Scientist: The target is a short-chain dehydrogenase from Actinomycetes, possibly just one domain of it, and the binder is a nanobody.

Target sequence: MSRLEDTSDDDWNFQMNVNAFGVFACLRALIPRVRPGGAFVVVDSVGGLSGAPFLSAYCASKFAVTGLIESVTPELAQRGIRINAVCPMYVRTPMESRELEWEAALTGQSPEDVFAGYVRGTPLGRVAEPEEIAASVWHLLSDESRYTTGSMLVVSGGAHLGPAL

Starting nanobody: EVQLVESGGGLVQAGGSLRLSCAASGFTGPIYGETWYRQAPGKEREWVAAITRFGDLYYADSVKGRFTISRDNSKNTVYLQMNSLKPEDTAVYYCNVEERPNDIYSRDYWGQGTQVTVSS

Here is the predicted structure of the unmutated complex.
Amino acid sequence: MSRLEDTSDDDWNFQMNVNAFGVFACLRALIPRVRPGGAFVVVDSVGGLSGAPFLSAYCASKFAVTGLIESVTPELAQRGIRINAVCPMYVRTPMESRELEWEAALTGQSPEDVFAGYVRGTPLGRVAEPEEIAASVWHLLSDESRYTTGSMLVVSGGAHLGPAL
Amino acid sequence: EVQLVESGGGLVQAGGSLRLSCAASGFTGPIYGETWYRQAPGKEREWVAAITRFGDLYYADSVKGRFTISRDNSKNTVYLQMNSLKPEDTAVYYCNVEERPNDIYSRDYWGQGTQVTVSS
């Protein structure tokens, strides 16, 4: 998390390699092996659909993922293969807990105050549980979504559209 | 308890035809789809043709226009009609059935395979 002018080449390359190249390489390896009628779900981000301040390399890498999905969607459809993404925002994980502490230190806030800000920024009034993201992944893998392909499903509790009222 | 019985393989000259059958029994859950695979000596197993539970048909580029997959639900049998056969079609052909007892997991079942040999 830094201003653009303070983002090192190593930081840029790390985000692009892990997030963008990682997805590309997985798709390249798996697509020849997937049976017709199969489905992919990619874990993207709200940051792959709109930018956020101080996250330029991260958002660029996630926008690249969005671009990959949109590009391959028609190619995969020739074999009845669907590809979609889930785009979460705040999720209760060990990684998010660590990022909470780092943001608190950076902003001079307590971790509790930073977390309260996430809750206030979320119309559903809470941070998602990992199981709630997984449920959207399962839906996009299932026959219930058999007409859905090329979609970026935002699973944010509404946080991408504004604060709780 | 699940059984897949393939038949219809054999030796045929290039340009000829064969019809493979896969009779399925013993399934207790929903069947998601049936797929024919083939494996030539020294090569990885590859899919050839598929039919979904909803009747959608898919073909590998190498067989499109020459092979036709179909299903007879009354006999619980899937067919692969192979026309205009080429020496490159020589392989063991396997029937695969995907059973989905729930939306989370699937199980693949395989037949023993039937040899198709296309002489030049």

Where does the nanobody sit?

Colleague: Numbering sequentially along each chain, it covers the target's loop from Arg35 to Gly37, the stretch around Arg79, helical Trp138, and a loop carrying Asp143, Glu144 and Arg146. Nothing here comes from an assay: all structures and binding effects are a model's predictions.

Scientist: The first trial puts histidine in place of Tyr32 in CDR1 and aspartate in place of Glu98 in CDR3. Does the variant lose affinity?

Colleague: No, it gains predicted affinity and becomes the running best. Tyr32 hydrogen-bonds to the target's Gly37 backbone and rests against Asp143, whereas His32 hydrogen-bonds to Asp143. The shorter Asp98 keeps the salt bridge with target Arg35 and adds packing there. Either swap could be responsible.

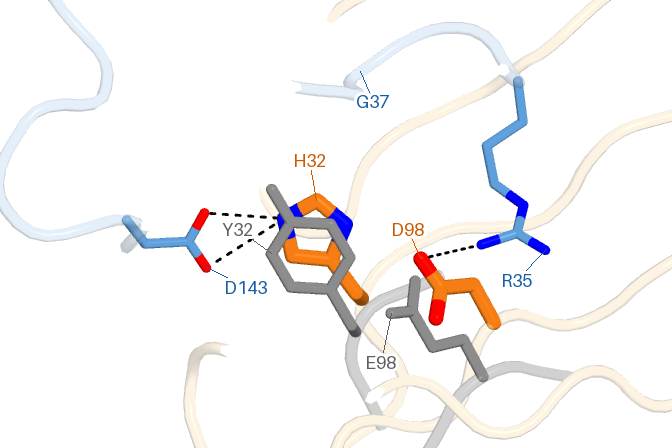
His32 and Asp98 with target Arg35, Gly37 and Asp143, with old side chains gray, new ones orange and target residues blue. In every panel, a dashed line is a polar contact in that particular model; a bond that most other predictions lack is treated as absent in the text.

Scientist: How does arginine in place of Asn96, in CDR3, affect recognition?

Colleague: Predicted recognition suffers badly. Asn96 only grazes target Arg35, and with arginine there is no reliable pose. A long, positive side chain probably crowds and repels Arg35.

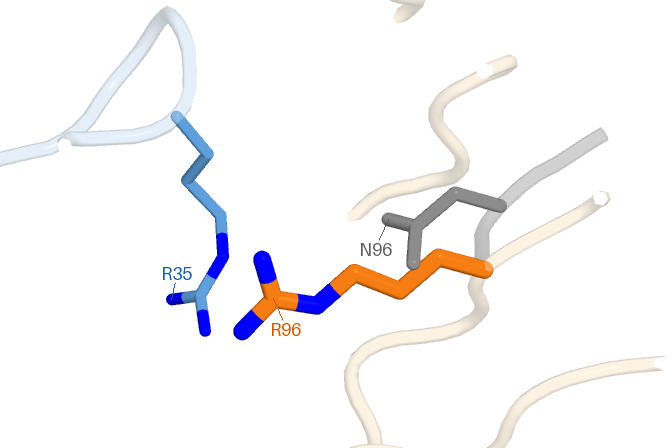
Arginine in place of Asn96, with target Arg35.

Scientist: In CDR2, take tyrosine in place of Ala50 and isoleucine in place of Phe54. Does that retain, exceed or fall short of the running best's binding?

Colleague: It is predicted to fall far short. Ala50 rests on target Pro36, and Phe54 on Asp143 and Arg146. One swap adds bulk and the other removes a flat ring, but the variant cannot be placed with confidence, and neither can be singled out.

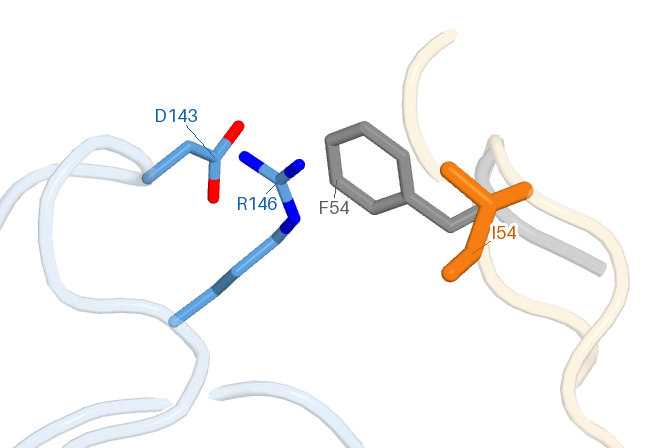
Isoleucine in place of Phe54, laid onto the earlier pose, with target Asp143 and Arg146.

Scientist: Does asparagine in place of Arg100, in CDR3, cost affinity?

Colleague: Yes, predicted affinity drops, and the pose becomes uncertain. Arg100 lies near the like-charged target Arg35, so removing it might seem helpful. That contact doesn't explain the loss.

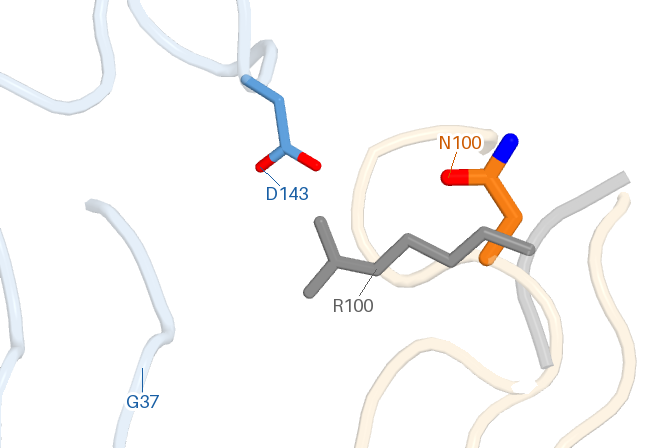
Asparagine in place of Arg100, with target Gly37 and Asp143.

Scientist: Help me understand what tyrosine in place of Phe54 does for recognition.

Colleague: It looks essentially the same in the prediction, so Phe54 stays. Tyrosine keeps the packing against target Asp143 and Arg146 and adds a hydrogen bond to Asp143. That bond may only repay the cost of taking the polar groups out of water.

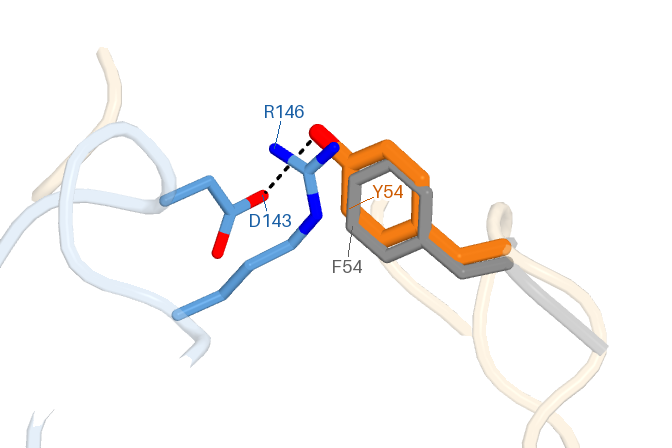
Tyrosine in place of Phe54, with target Asp143 and Arg146.

Scientist: How does aspartate in place of Phe54 compare with the running best?

Colleague: Its modelled binding falls far short, with no dependable pose. Aspartate could in principle pair with target Arg146, but it gives up the ring's packing and probably repels Asp143.

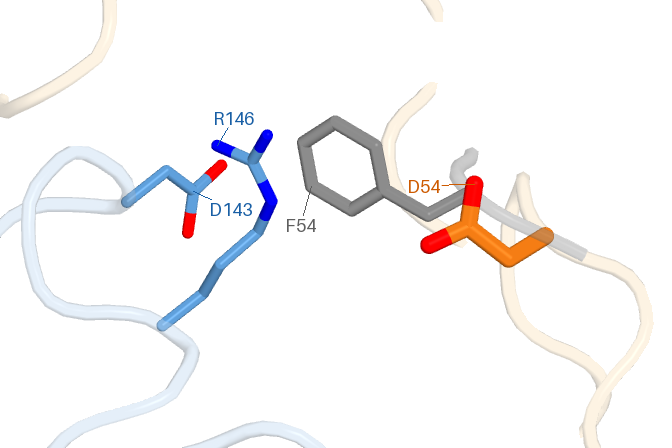
Aspartate in place of Phe54, with target Asp143 and Arg146.

Scientist: In CDR3, is affinity lost with arginine in place of Asp103 and glutamine in place of Ile104?

Colleague: Yes, the predicted loss is large, and the model finds no convincing pose. Asp103 touches target Ser142 near the acidic Asp143 and Glu144, so arginine looks attractive. But Ile104 lies against Trp138, Leu141 and Ser142, a largely hydrophobic patch that may suit glutamine poorly. The two effects can't be separated.

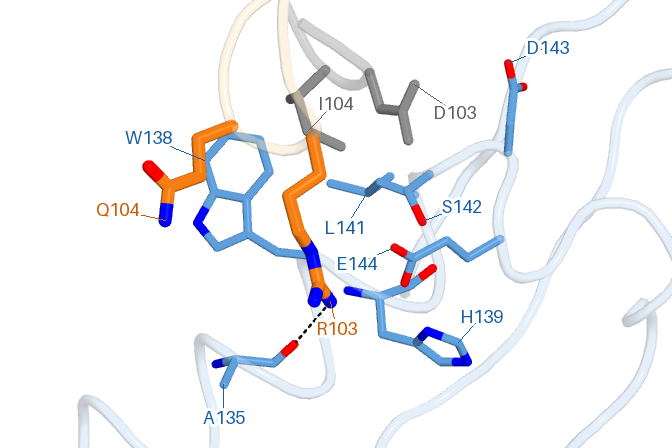
Arg103 and Gln104, with target residues including Trp138, Leu141, Asp143 and Glu144.

Scientist: What happens to recognition with just asparagine in place of Ile104?

Colleague: It suffers in the prediction, and the placement is unreliable. A polar amide is probably a poor substitute for hydrocarbon against the target's Trp138 and Leu141.

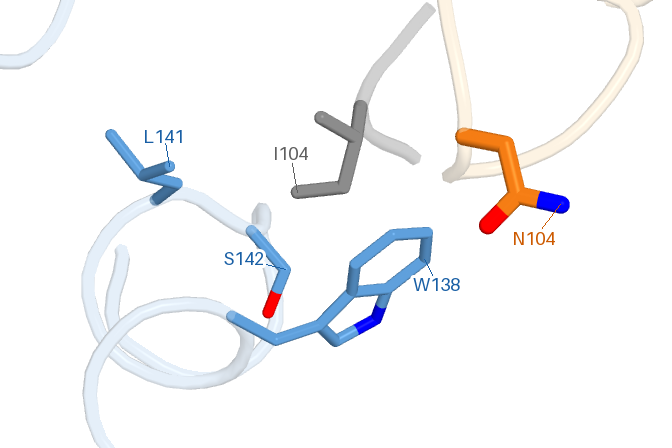
Asparagine in place of Ile104, laid onto the earlier pose, with target Trp138, Leu141 and Ser142.

Scientist: Does glutamate in place of Phe54 match, beat or trail the running best?

Colleague: It trails far behind in predicted binding, again without a trustworthy pose. Extra reach doesn't rescue an acid here, which suggests that the target's Asp143 and Arg146 prefer a ring lying against them.

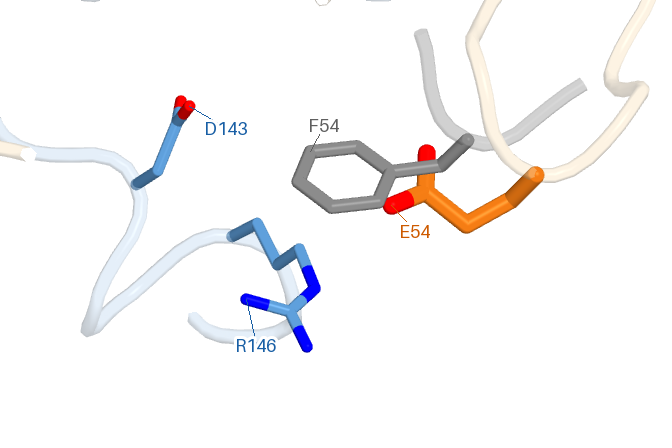
Glutamate in place of Phe54, with target Asp143 and Arg146.

Scientist: Does affinity drop with arginine in place of His32 and tyrosine in place of Asp103?

Colleague: Yes, predicted affinity drops sharply, and no clear pose emerges. The swaps replace the histidine that bonds to target Asp143 and put a bulky ring where Asp103 meets Ser142. Both look friendly to an acidic loop, so fit may be the problem, at either position.

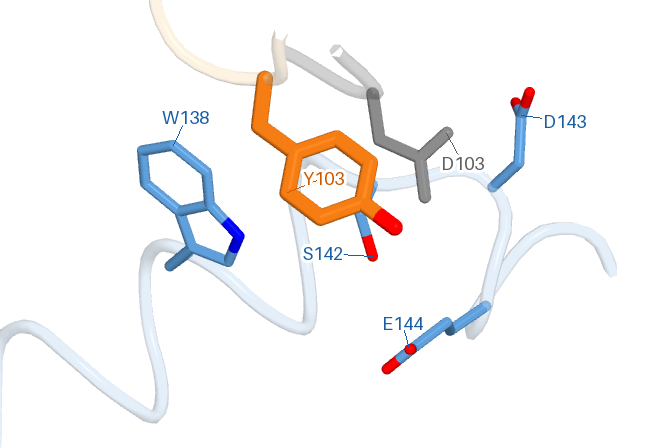
Tyrosine in place of Asp103, laid onto the earlier pose, with target Trp138, Ser142, Asp143 and Glu144.

Scientist: What is the effect on recognition of valine in place of Ile104?

Colleague: Predicted recognition improves, and this becomes the running best. Valine keeps the contacts with target Trp138, Leu141 and Ser142, while the binder's Asn102 and Tyr105 now also reach Trp138. Being one carbon smaller may let the loop settle closer.

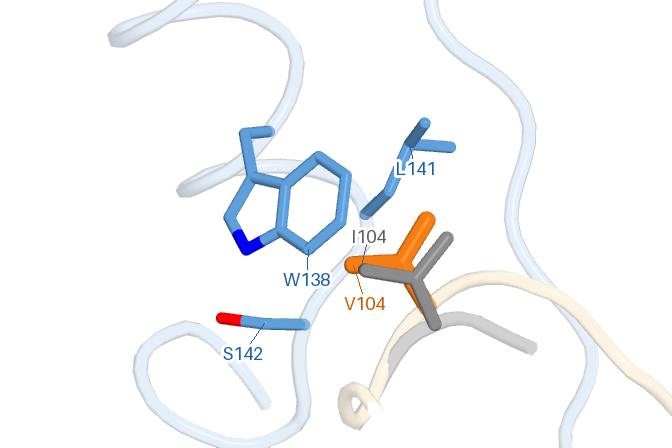
Valine in place of Ile104, with target Trp138, Leu141 and Ser142.

Scientist: Where does binding stand with phenylalanine in place of Tyr58 in CDR2 and glycine in place of Asp108 in CDR3?

Colleague: It is predicted to fall far short of the running best, and the pose is in doubt. Tyr58, which lies against target Pro36, Arg79 and Gly80, loses only its hydroxyl. Glycine removes Asp108's salt bridge with target Arg35 and may loosen the loop. That seems the likelier cause, but it isn't tested alone.

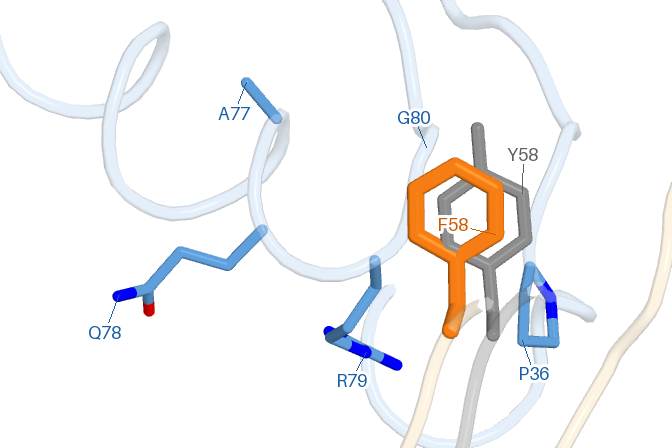
Phenylalanine in place of Tyr58, with target Pro36 and Ala77 through Gly80.

Scientist: Is affinity lost with aspartate in place of Asn96 and phenylalanine in place of Tyr105?

Colleague: Yes, predicted affinity is lower. Asp96 turns a glancing contact with target Arg35 into a salt bridge, but Phe105 has no stable contact, whereas Tyr105 touches Trp138. The pose shifts, and His32 loses its bond to target Asp143. A new salt bridge need not mean a better interface.

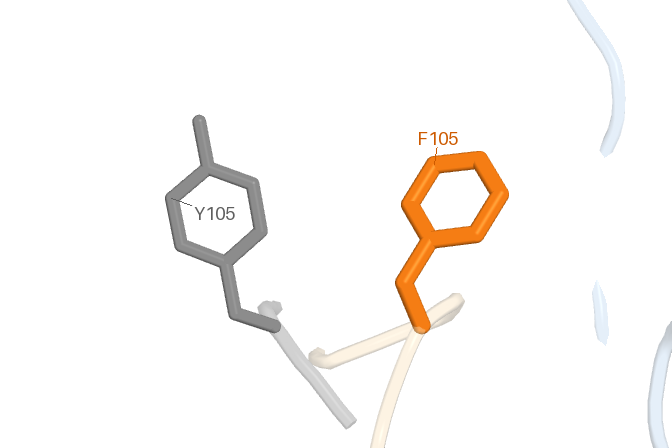
Phenylalanine in place of Tyr105, with the old binder laid onto the new pose and no target residue near enough to draw.

Scientist: How is recognition affected by leucine in place of Asn96?

Colleague: It suffers in the model. Leucine packs against target Arg35 more than asparagine does, but the binder's Ser106 loses a hydrogen bond to that arginine, and Asp103 comes near the like-charged target Glu144. The added packing apparently doesn't compensate.

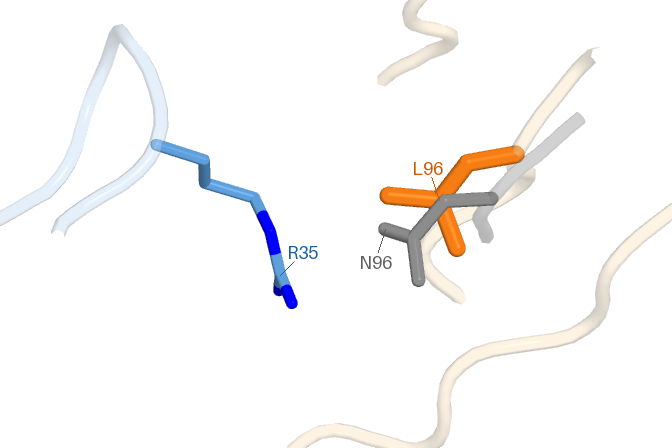
Leucine in place of Asn96, with target Arg35.

Scientist: Set histidine in place of Arg100, with glutamate in place of Asp103, against the running best. How does binding compare?

Colleague: The prediction puts it far below, without a credible pose. Histidine should ease the repulsion between Arg100 and target Arg35, while glutamate keeps a negative charge near target Asp143 and lengthens its reach. The contacts don't settle which swap does the damage.

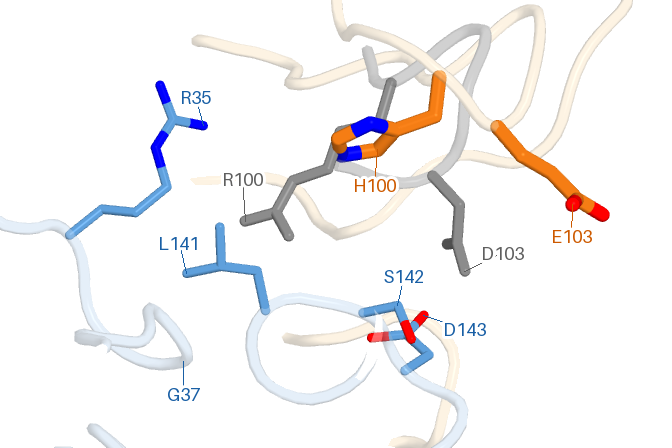
His100 and Glu103, with target residues including Arg35, Gly37 and Asp143.

Scientist: Does the binder lose affinity with phenylalanine in place of Ala50 and tryptophan in place of Phe54?

Colleague: No, it gains a great deal of predicted affinity and becomes the running best. Phe50 extends alanine's contact with target Pro36 to Gly37, and Trp54 lays a broader ring against Asp143 and Arg146. The binder's Arg100 now hydrogen-bonds to the target's Gly37 backbone and forms a salt bridge with Asp143, while Asp103 gains a backbone-to-backbone bond with Asp143. That seems to outweigh losing Arg53's salt bridge to target Asp143 and Tyr58's contact with Pro36. The credit belongs to the pair.

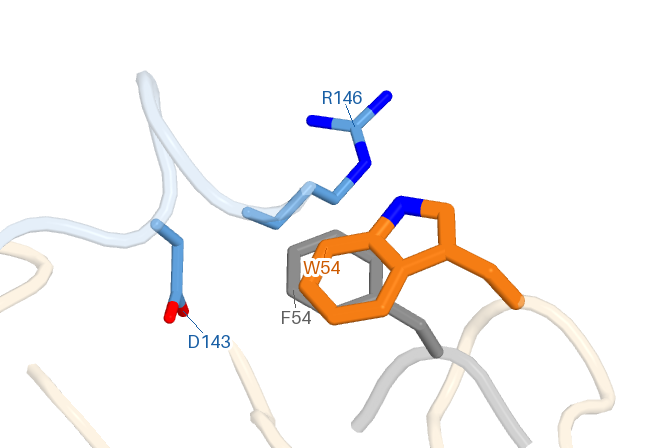
Tryptophan in place of Phe54, with target Asp143 and Arg146.

Scientist: What does methionine in place of Val104 mean for recognition?

Colleague: Predicted recognition suffers. Methionine keeps target Trp138 but loses valine's contacts with Leu141 and Ser142. The hydrogen bonds from Arg100 and Asp103 to the target's backbone also go, so the longer side chain may push the loop away.

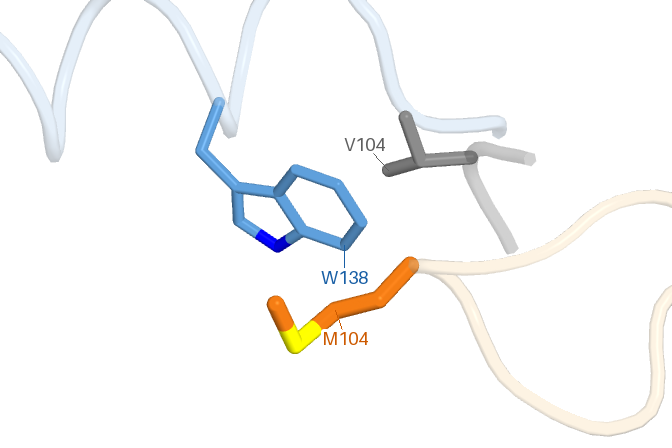
Methionine in place of Val104, with target Trp138 and the old binder laid onto the new pose.

Scientist: Does isoleucine in place of Val104 retain, exceed or fall short of the running best's binding?

Colleague: It falls short in the prediction. Isoleucine touches the same three target residues as valine, but the binder's Asn102 and Tyr105 lose Trp138, and Asp103 loses its backbone bond to Asp143. One extra carbon seems to cost the neighbours their contacts.

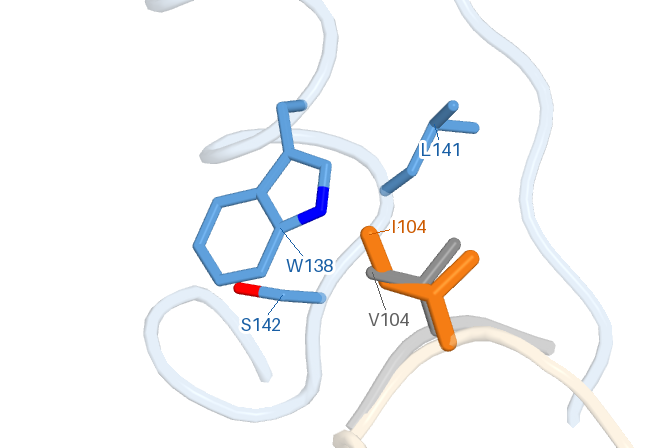
Isoleucine in place of Val104, with target Trp138, Leu141 and Ser142.

Scientist: Which design is best overall?

Colleague: The one carrying His32, Phe50, Trp54, Asp98 and Val104. It is predicted to bind far better than the start, with a confidently modelled interface.

Final nanobody: EVQLVESGGGLVQAGGSLRLSCAASGFTGPIHGETWYRQAPGKEREWVAFITRWGDLYYADSVKGRFTISRDNSKNTVYLQMNSLKPEDTAVYYCNVDERPNDVYSRDYWGQGTQVTVSS

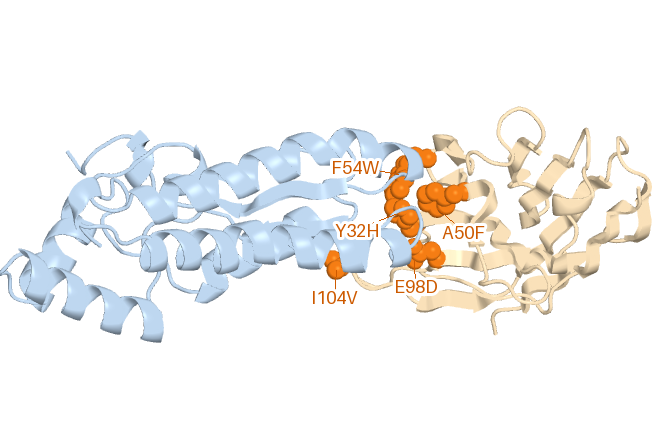
The final complex, with the target pale blue, the binder pale orange and side chains that differ from the start as orange spheres.

Scientist: So what does this target want from a binder?

Colleague: The predictions favor aromatic cover: Trp47, Phe50 and Tyr58 across the target's Pro36, Gly37 and Arg79, and Trp54 against Asp143 and Arg146, though Phe50 and Trp54 are supported only as a pair. They favor acids at binder positions 98 and 108 for target Arg35, and His32 and Arg100 as partners for Asp143. At 104, a small branched hydrophobic residue suits target Trp138 and Leu141, apparently leaving room for Asn102 and Tyr105 to join in.

They argue against acids at 54, asparagine or anything longer than valine at 104, arginine or leucine at 96, and asparagine at 100. Every variant replacing Asp103 also fares badly, though always alongside another swap, so its nearness to the target's acids is not reason enough to change it.